Our target is an acetyltransferase from Brachybacterium sp. HMSC06H03: MSIDEGAFENDETRSFWLDHADLGCIGLVRLEDLEDPTPLFDLRLAEEYRGKGLGVEALRAVTRHVFEHFGEVTRFEGRTREDNLAMRRTFVRCGWVKEAHYRESWPVEGGAPLASVAYATLRRDWESGTTTPVPWEEPGL

We start from this 65-residue minibinder: SNEPVRLRRPTYAEVKKRYEEELAKAKKAEAAGEVSEETLMFIRQLKEAAPRLARELAAGIPQEQ

This is the structural model for those sequences.
């Protein structure tokens, strides 16, 4: 049966409605590779809910869902284009830590490639309310 | 804590209604000479998450009760 019991049932991905208690559906998230220690996600707010701090509430909800339902997940990572300041602010406000800057990794039509940047939160930090820094320092090079 | 957002799986009727609302917003913006890439991408992701809706749109099948 290709028609299933709900609109978002899918064997290969897990998509969810981001349901705000007062506003209803403010956006969508798609989760992939949930059996991986670092799953992937794509979070998208509807246009009218952007720029209002709702991304923070959304990312917190997604993070809680992942850590509570998938015990093998030890970290949760998101990547975005370097100029997506709204998403970067959302990561930072959620206590996520920047882990990577991938130079020229994001092709753009009609221009020079941009960087992608990665932020992540660790399960142990999520559980304890702490922030473990990235050890950027290199040993005597 | 009292987080105001939760993850939920919607019914087909809910998704179809939201798709129609988002499409109407996109058409209104287009008529005003504006194109919201973010609304178009939201519509695309909604369809990708809802395979029954996507199939019925591709086949041109009406969704009347």
């Amino acid at each position: 049966m290709s028609i299933d019991e709900g609109a978002f049932e899918n064997d290969e991905t897990r998509s969810f409605w981001l349901d705000h208690a007062d506003l209803g559906c403010i956006g969508l998230v798609r989760l992939e590779d949930l059996e991986d220690p670092t799953p992937l996600f794509d979070l998208r707010l509807a246009e009218e809910y952007r720029g209002k701090g709702l991304g923070v509430e959304a990312l917190r909800a997604v993070t809680r869902h992942v850590f509570e339902h998938f015990g093998e997940v030890t970290r949760f990572e998101g990547r975005t284009r370097e100029d997506n300041l709204a998403m970067r602010r959302t990561f930072v406000r959620c206590g996520w830590v920047k882990e990577a800057h991938y130079r020229e990794s994001w092709p753009v039509e009609g221009g020079a490639p941009l960087a992608s940047v990665a932020y992540a939160t660790l399960r142990r930090d999520w559980e304890s309310g702490t922030t473990t820094p990235v050890p950027w320092e290199e040993p005597g090079l | 804590s009292n987080e105001p957002v939760r993850l939920r799986r919607p019914t087909y009727a809910e998704v179809k209604k939201r798709y129609e609302e988002e499409l109407a917003k996109a058409k209104k913006a287009e008529a005003a000479g504006e194109v919201s890439e973010e609304t178009l991408m939201f519509i695309r992701q909604l369809k990708e998450a809802a395979p029954r809706l996507a199939r019925e749109l591709a086949a041109g099948i009406p969704q009347e009760q």

The site centers on the target strand that carries Phe16, Trp17 and Asp19. A binder strand pairs with it and reaches the target helix bearing Ala61 and Val62. The binder's first helix covers Trp17, and its second lies across target Leu28 and Arg44. Every structure here is computed, and every effect on binding is a model's judgment of the interface, with nothing measured.

## Mutant 1: Val5 and Leu7

We begin with glutamate in place of Val5 and asparagine in place of Leu7. These binder strand residues cover a largely hydrophobic target patch including Leu18, Ala61 and Val62. Predicted binding worsens sharply, and the model cannot place the binder reliably. Burying polar groups here is probably costly, though we cannot separate the mutations. The start remains our working design.

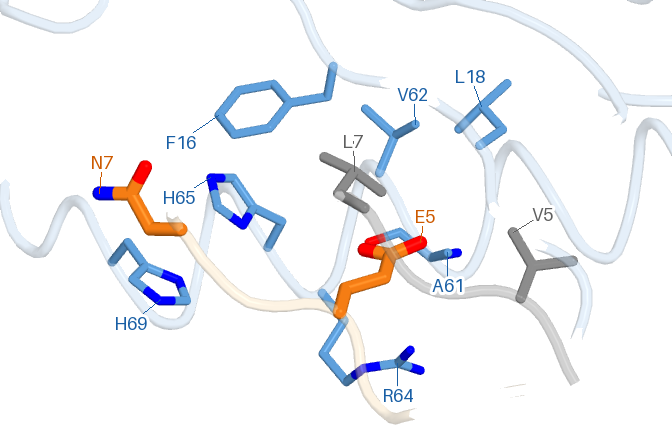
Glu5 and Asn7, overlaid on the earlier pose near target Phe16, Leu18 and Ala61, with old side chains gray, new ones orange and target residues blue. The close-ups each come from a single predicted structure, whose polar contacts are dashed; only those that persist from model to model count as bonds in the text.

## Mutant 2: Glu38

Next is glutamine in place of Glu38, a second-helix residue whose backbone hydrogen-bonds to target Arg50. This is expected to leave binding about as is. Gln38 keeps that bond, which needs no particular side chain, and also rests against Arg50. We keep glutamate.

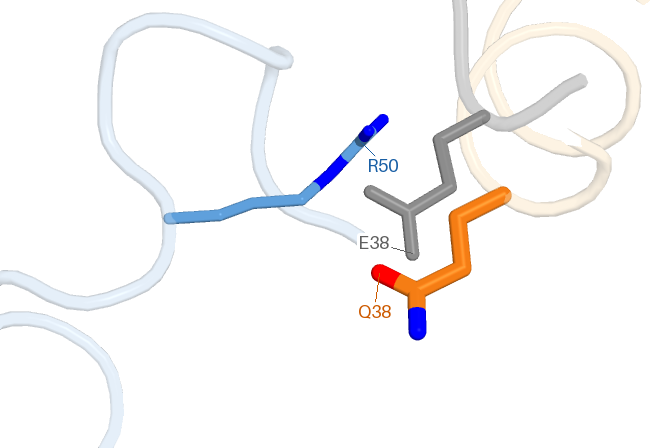
Glutamine in place of Glu38, beside target Arg50.

## Mutant 3: Glu38

Now we put tyrosine in place of Glu38, the same partner of target Arg50. In the working design, this leaves modelled binding essentially unchanged. Tyr38 trades the hydrogen bond for packing against target Glu47 and Arg50. The position seems tolerant, and glutamate stays.

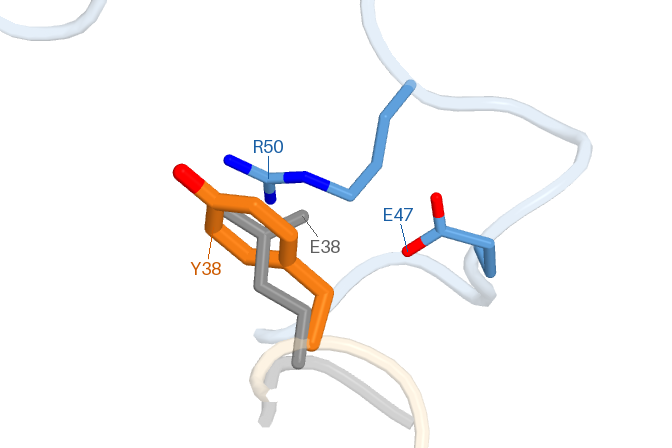
Tyrosine in place of Glu38, with target Glu47 and Arg50.

## Mutant 4: Val5 and Ala50

Here we have alanine in place of Val5, which packs against target Leu18, His20, Glu57 and Ala61, and lysine in place of Ala50, which grazes target Phe8. The predicted complex is about as tight as before. Ala5 makes only glancing contact, while Lys50 forms a salt bridge with target Glu12. A loss and a gain may cancel, or neither may matter much. We adopt neither.

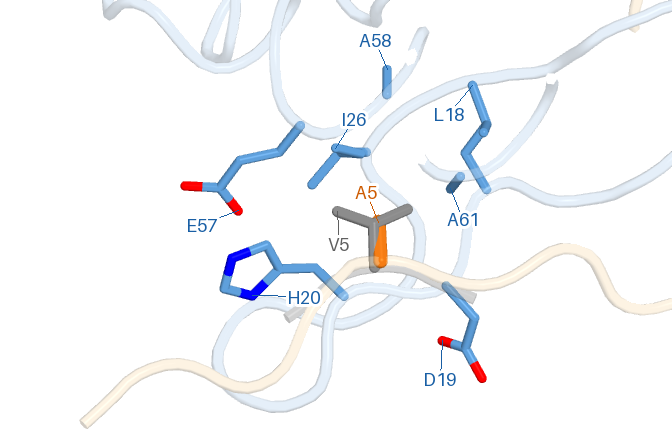
Alanine in place of Val5, facing target Leu18, His20, Glu57 and Ala61.

## Mutant 5: Val5

What about isoleucine in place of Val5, in that same patch around target Leu18? Predicted binding holds. The longer side chain also reaches target Ile26 and Ala58, but the backbone hydrogen bond to target Arg64 disappears. There seems to be room here without much reward for filling it, and valine stays.

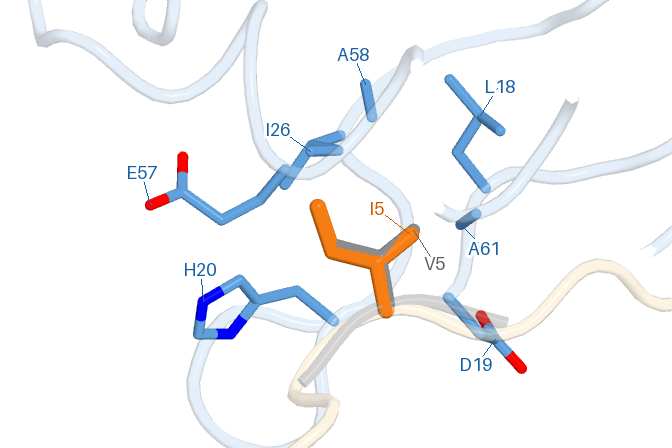
Isoleucine in place of Val5, near target Leu18, Ile26 and Ala58.

## Mutant 6: Arg8 and Met41

This mutant has lysine in place of Arg8 and alanine in place of Met41. On the strand, Arg8 pairs with target Trp17's backbone and forms a salt bridge with Asp19; on the second helix, Met41 leans on target Arg44. Together, the mutations are expected to improve binding, and this becomes the working design.

Lys8 keeps the backbone pairing but merely packs against Asp19, and Ala41 still touches Arg44. Elsewhere, binder Glu14 gains a hydrogen bond to Trp17, and binder Leu46 now packs on that ring. A better fit around Trp17 may outweigh the contacts lost, but we cannot credit either mutation alone.

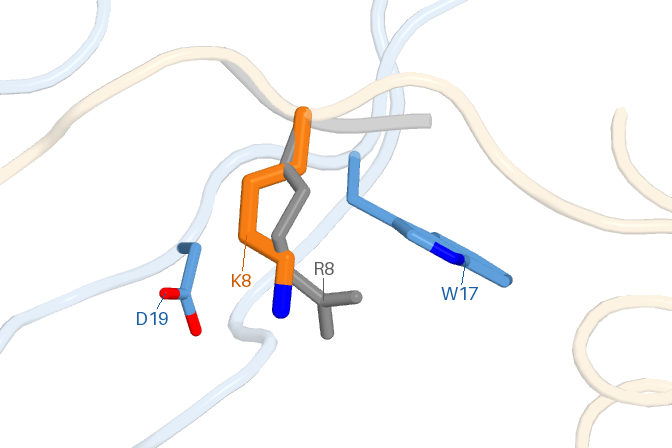
Lysine in place of Arg8, with target Trp17 and Asp19.

## Mutant 7: Arg18

We try aspartate in place of Arg18, which reaches from the first helix to lie on target Trp17 and hydrogen-bond to the backbone of Cys25. Modelled binding is greatly weakened, with no trustworthy pose. Aspartate is probably too short to cover the ring, and brings negative charge near target Glu48. Arginine stays.

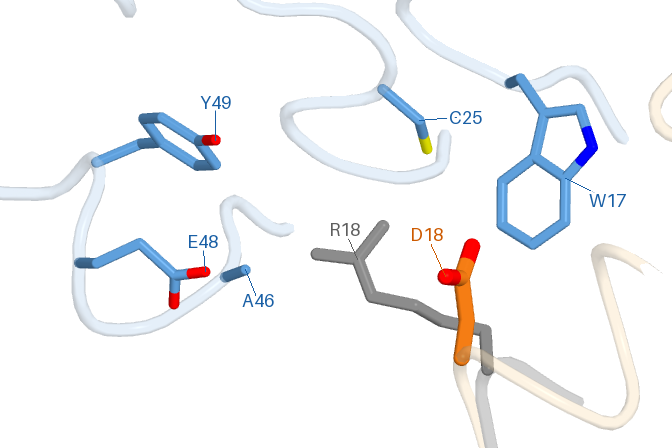
Aspartate in place of Arg18, overlaid on the earlier pose near target Trp17, Cys25 and Glu48.

## Mutant 8: Lys8 and Thr39

Now comes arginine in place of Lys8, which touches target Trp17 and Asp19, with serine in place of Thr39, which hydrogen-bonds to target Arg50. The predicted complex is weaker. Ser39 keeps its bond and Arg8 regains the salt bridge, but the recent gains around Trp17 vanish. That points tentatively to position 8, and we keep neither mutation.

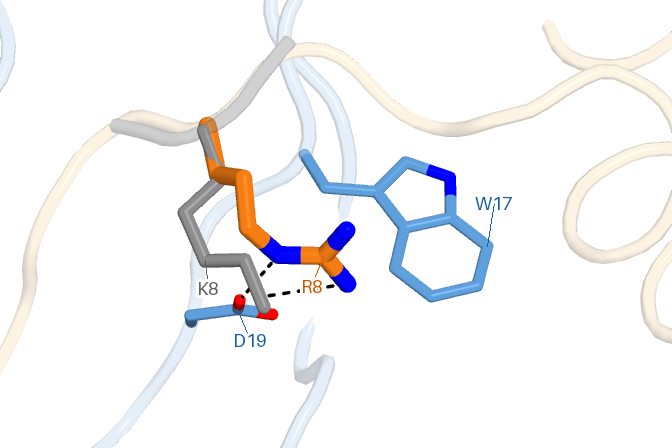
Arginine in place of Lys8, with target Trp17 and Asp19.

## Mutant 9: Val5 and Glu14

We combine isoleucine in place of Val5, beside target Leu18, with glutamine in place of Glu14, the first-helix residue hydrogen-bonded to target Trp17. Predicted binding worsens. Ile5 again reaches target Ile26, while Gln14 touches Trp17 without the hydrogen bond. Isoleucine was harmless earlier, so suspicion falls on glutamine. Both are dropped.

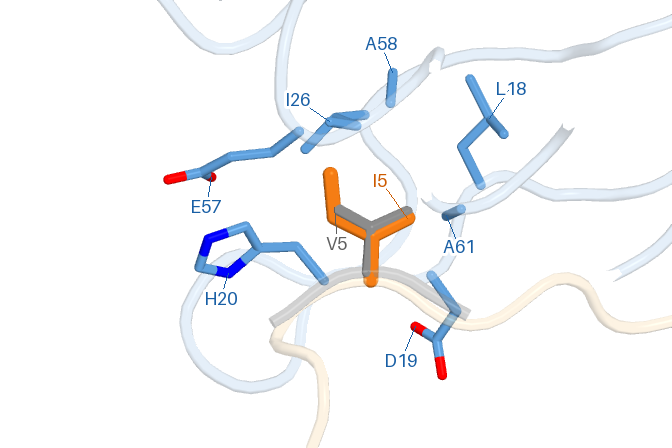
Isoleucine in place of Val5, among target Leu18, His20, Ile26 and Ala61.

## Mutant 10: Pro4

Just before the binder strand, we put isoleucine in place of Pro4, which packs on target His20 and Glu57 and bonds to the backbone of Ala21. This is expected to leave binding much as it is. Ile4 preserves all these contacts, so the proline ring seems unnecessary. The working design is unchanged.

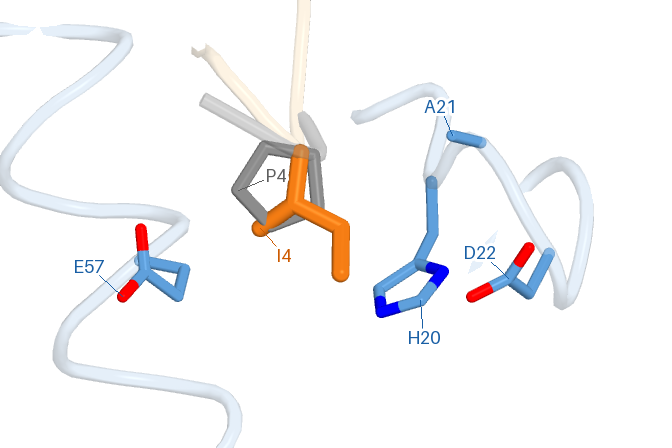
Isoleucine in place of Pro4, beside target His20, Ala21 and Glu57.

## Mutant 11: Pro10

Just after the strand, we put alanine in place of Pro10, which nestles against target Ser15, Phe16 and Trp17. Modelled binding is weakened. Ala10 keeps those neighbors and even adds a backbone hydrogen bond to Ser15, though binder Arg18 lets go of target Cys25. Proline's rigidity may help position the first helix, and we retain it.

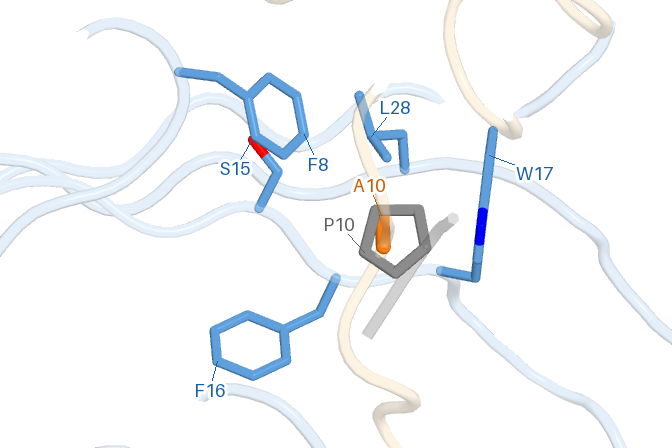
Alanine in place of Pro10, against target Ser15, Phe16 and Trp17.

## Mutant 12: Glu14

Here is glutamine in place of Glu14 alone, at the hydrogen bond to target Trp17. The complex is predicted to be weaker. Gln14 packs on the ring but loses the bond, plausibly because a charged carboxylate is the better acceptor for the indole NH. This could account for mutant 9 too. Glutamate stays.

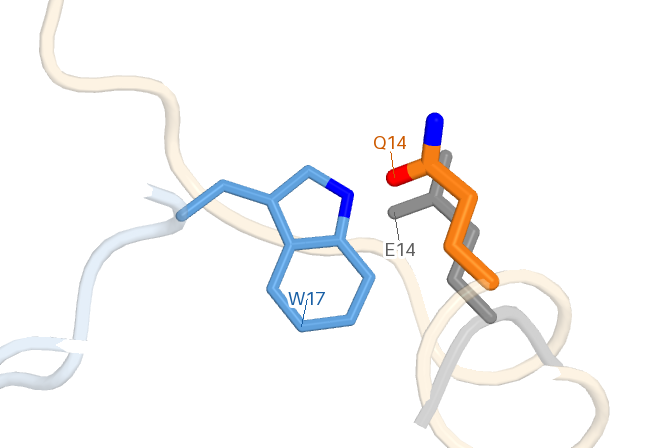
Glutamine in place of Glu14, next to target Trp17.

## Mutant 13: Pro4 and Pro10

We pair isoleucine in place of Pro4, beside target His20, with alanine in place of Pro10, beside target Phe16 and Trp17. Predicted binding declines. Ile4 keeps its contacts, while Ala10 again bonds to target Ser15 but now loses Phe16. The single mutants implicate alanine, and both prolines stay.

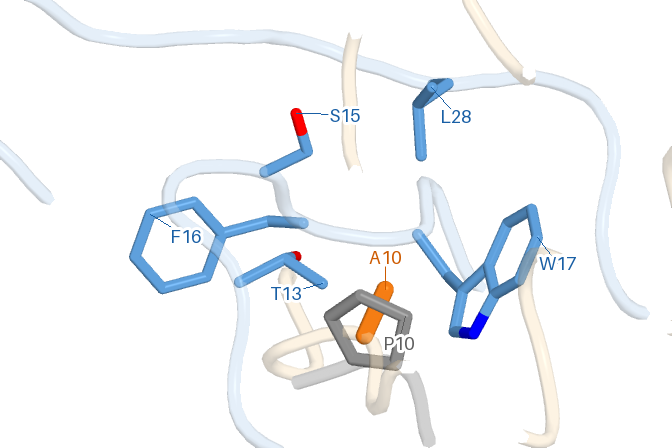
Alanine in place of Pro10, near target Ser15, Phe16 and Trp17.

## Mutant 14: Pro4 and Thr39

This time isoleucine in place of Pro4, at target His20, comes with serine in place of Thr39, at target Arg50. We expect essentially the same binding. Both keep their contacts, and a hydroxyl seems sufficient at position 39. That strengthens the case that arginine caused the decline in mutant 8. Neither mutation is carried forward.

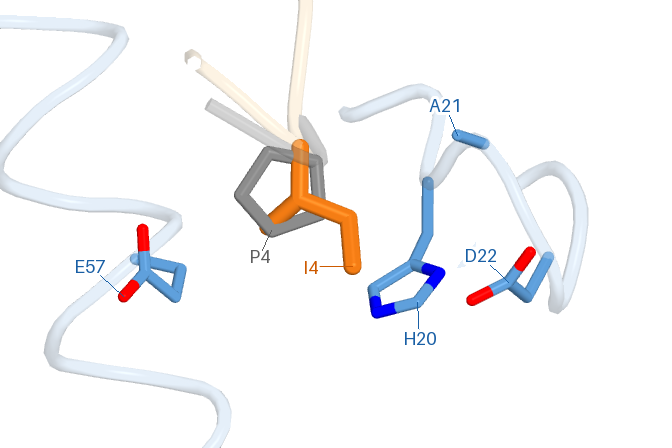
Isoleucine in place of Pro4, with target His20, Ala21 and Glu57.

## Mutant 15: Phe42

On the second helix, we put isoleucine in place of Phe42, whose ring lies on target Gly27, Arg44 and Ala46. Modelled binding is weakened. Of these, Ile42 reaches only Arg44. Glycine and alanine leave a shallow surface that a broad, flat ring probably covers better, so phenylalanine stays.

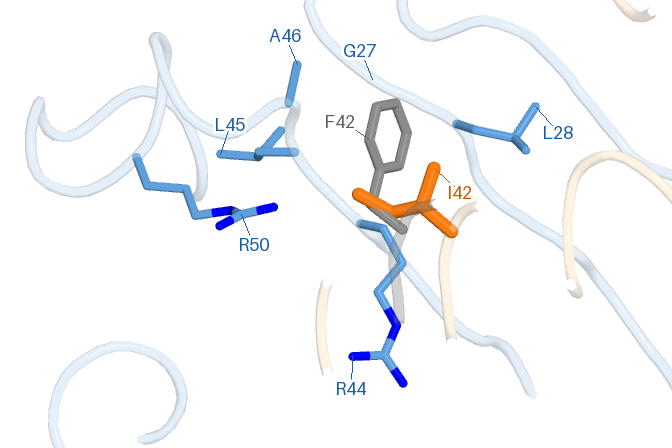
Isoleucine in place of Phe42, near target Gly27, Arg44 and Ala46.

## Mutant 16: Pro51

Farther along that helix, we put glutamate in place of Pro51, which touches target Ala7 and Phe8. The predicted complex is tighter, and we adopt the mutation. Glu51 has no consistent target partner, although binder Gln45 shifts from target Arg44 to Arg30. The contacts do not explain the gain; perhaps removing proline relaxes the helix.

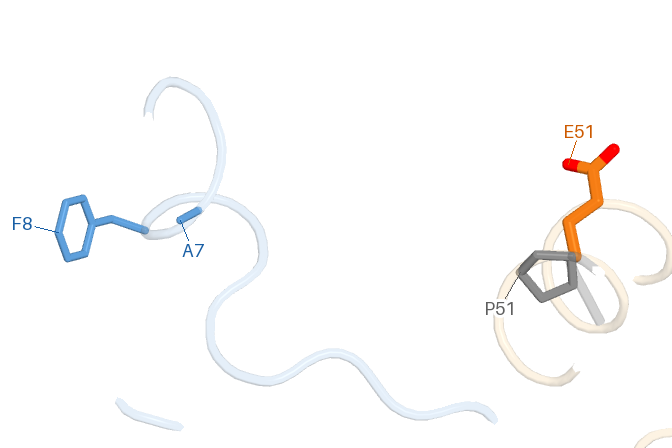
Glutamate in place of Pro51, with target Ala7 and Phe8.

## What the target wants

Our best design carries Lys8, Ala41 and Glu51, and is predicted to bind far better than the start, with a confidently modelled interface: SNEPVRLKRPTYAEVKKRYEEELAKAKKAEAAGEVSEETLAFIRQLKEAAERLARELAAGIPQEQ

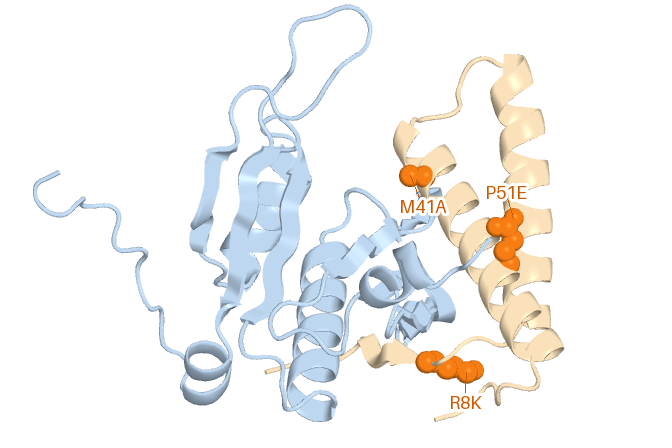
The final complex, with the target pale blue, the binder pale orange and side chains that differ from the start as orange spheres.

The predictions favor a binder strand paired with the target's backbone, with nonpolar side chains at positions 5 and 7 facing the Leu18 patch. Around target Trp17, they favor the binder's rigid Pro10, a carboxylate at 14 and the long, positive Arg18. They also favor an aromatic ring at 42, glutamate over proline at 51, and probably lysine over arginine at 8, alongside alanine at 41. Binder positions 4, 38 and 39 tolerate the alternatives tried.

The changes to avoid, by these predictions, are making 5 and 7 polar together, placing aspartate at 18, and giving up Pro10, Glu14 or Phe42. An added salt bridge or hydrogen bond is no guarantee of better predicted binding, especially if the fit around Trp17 suffers.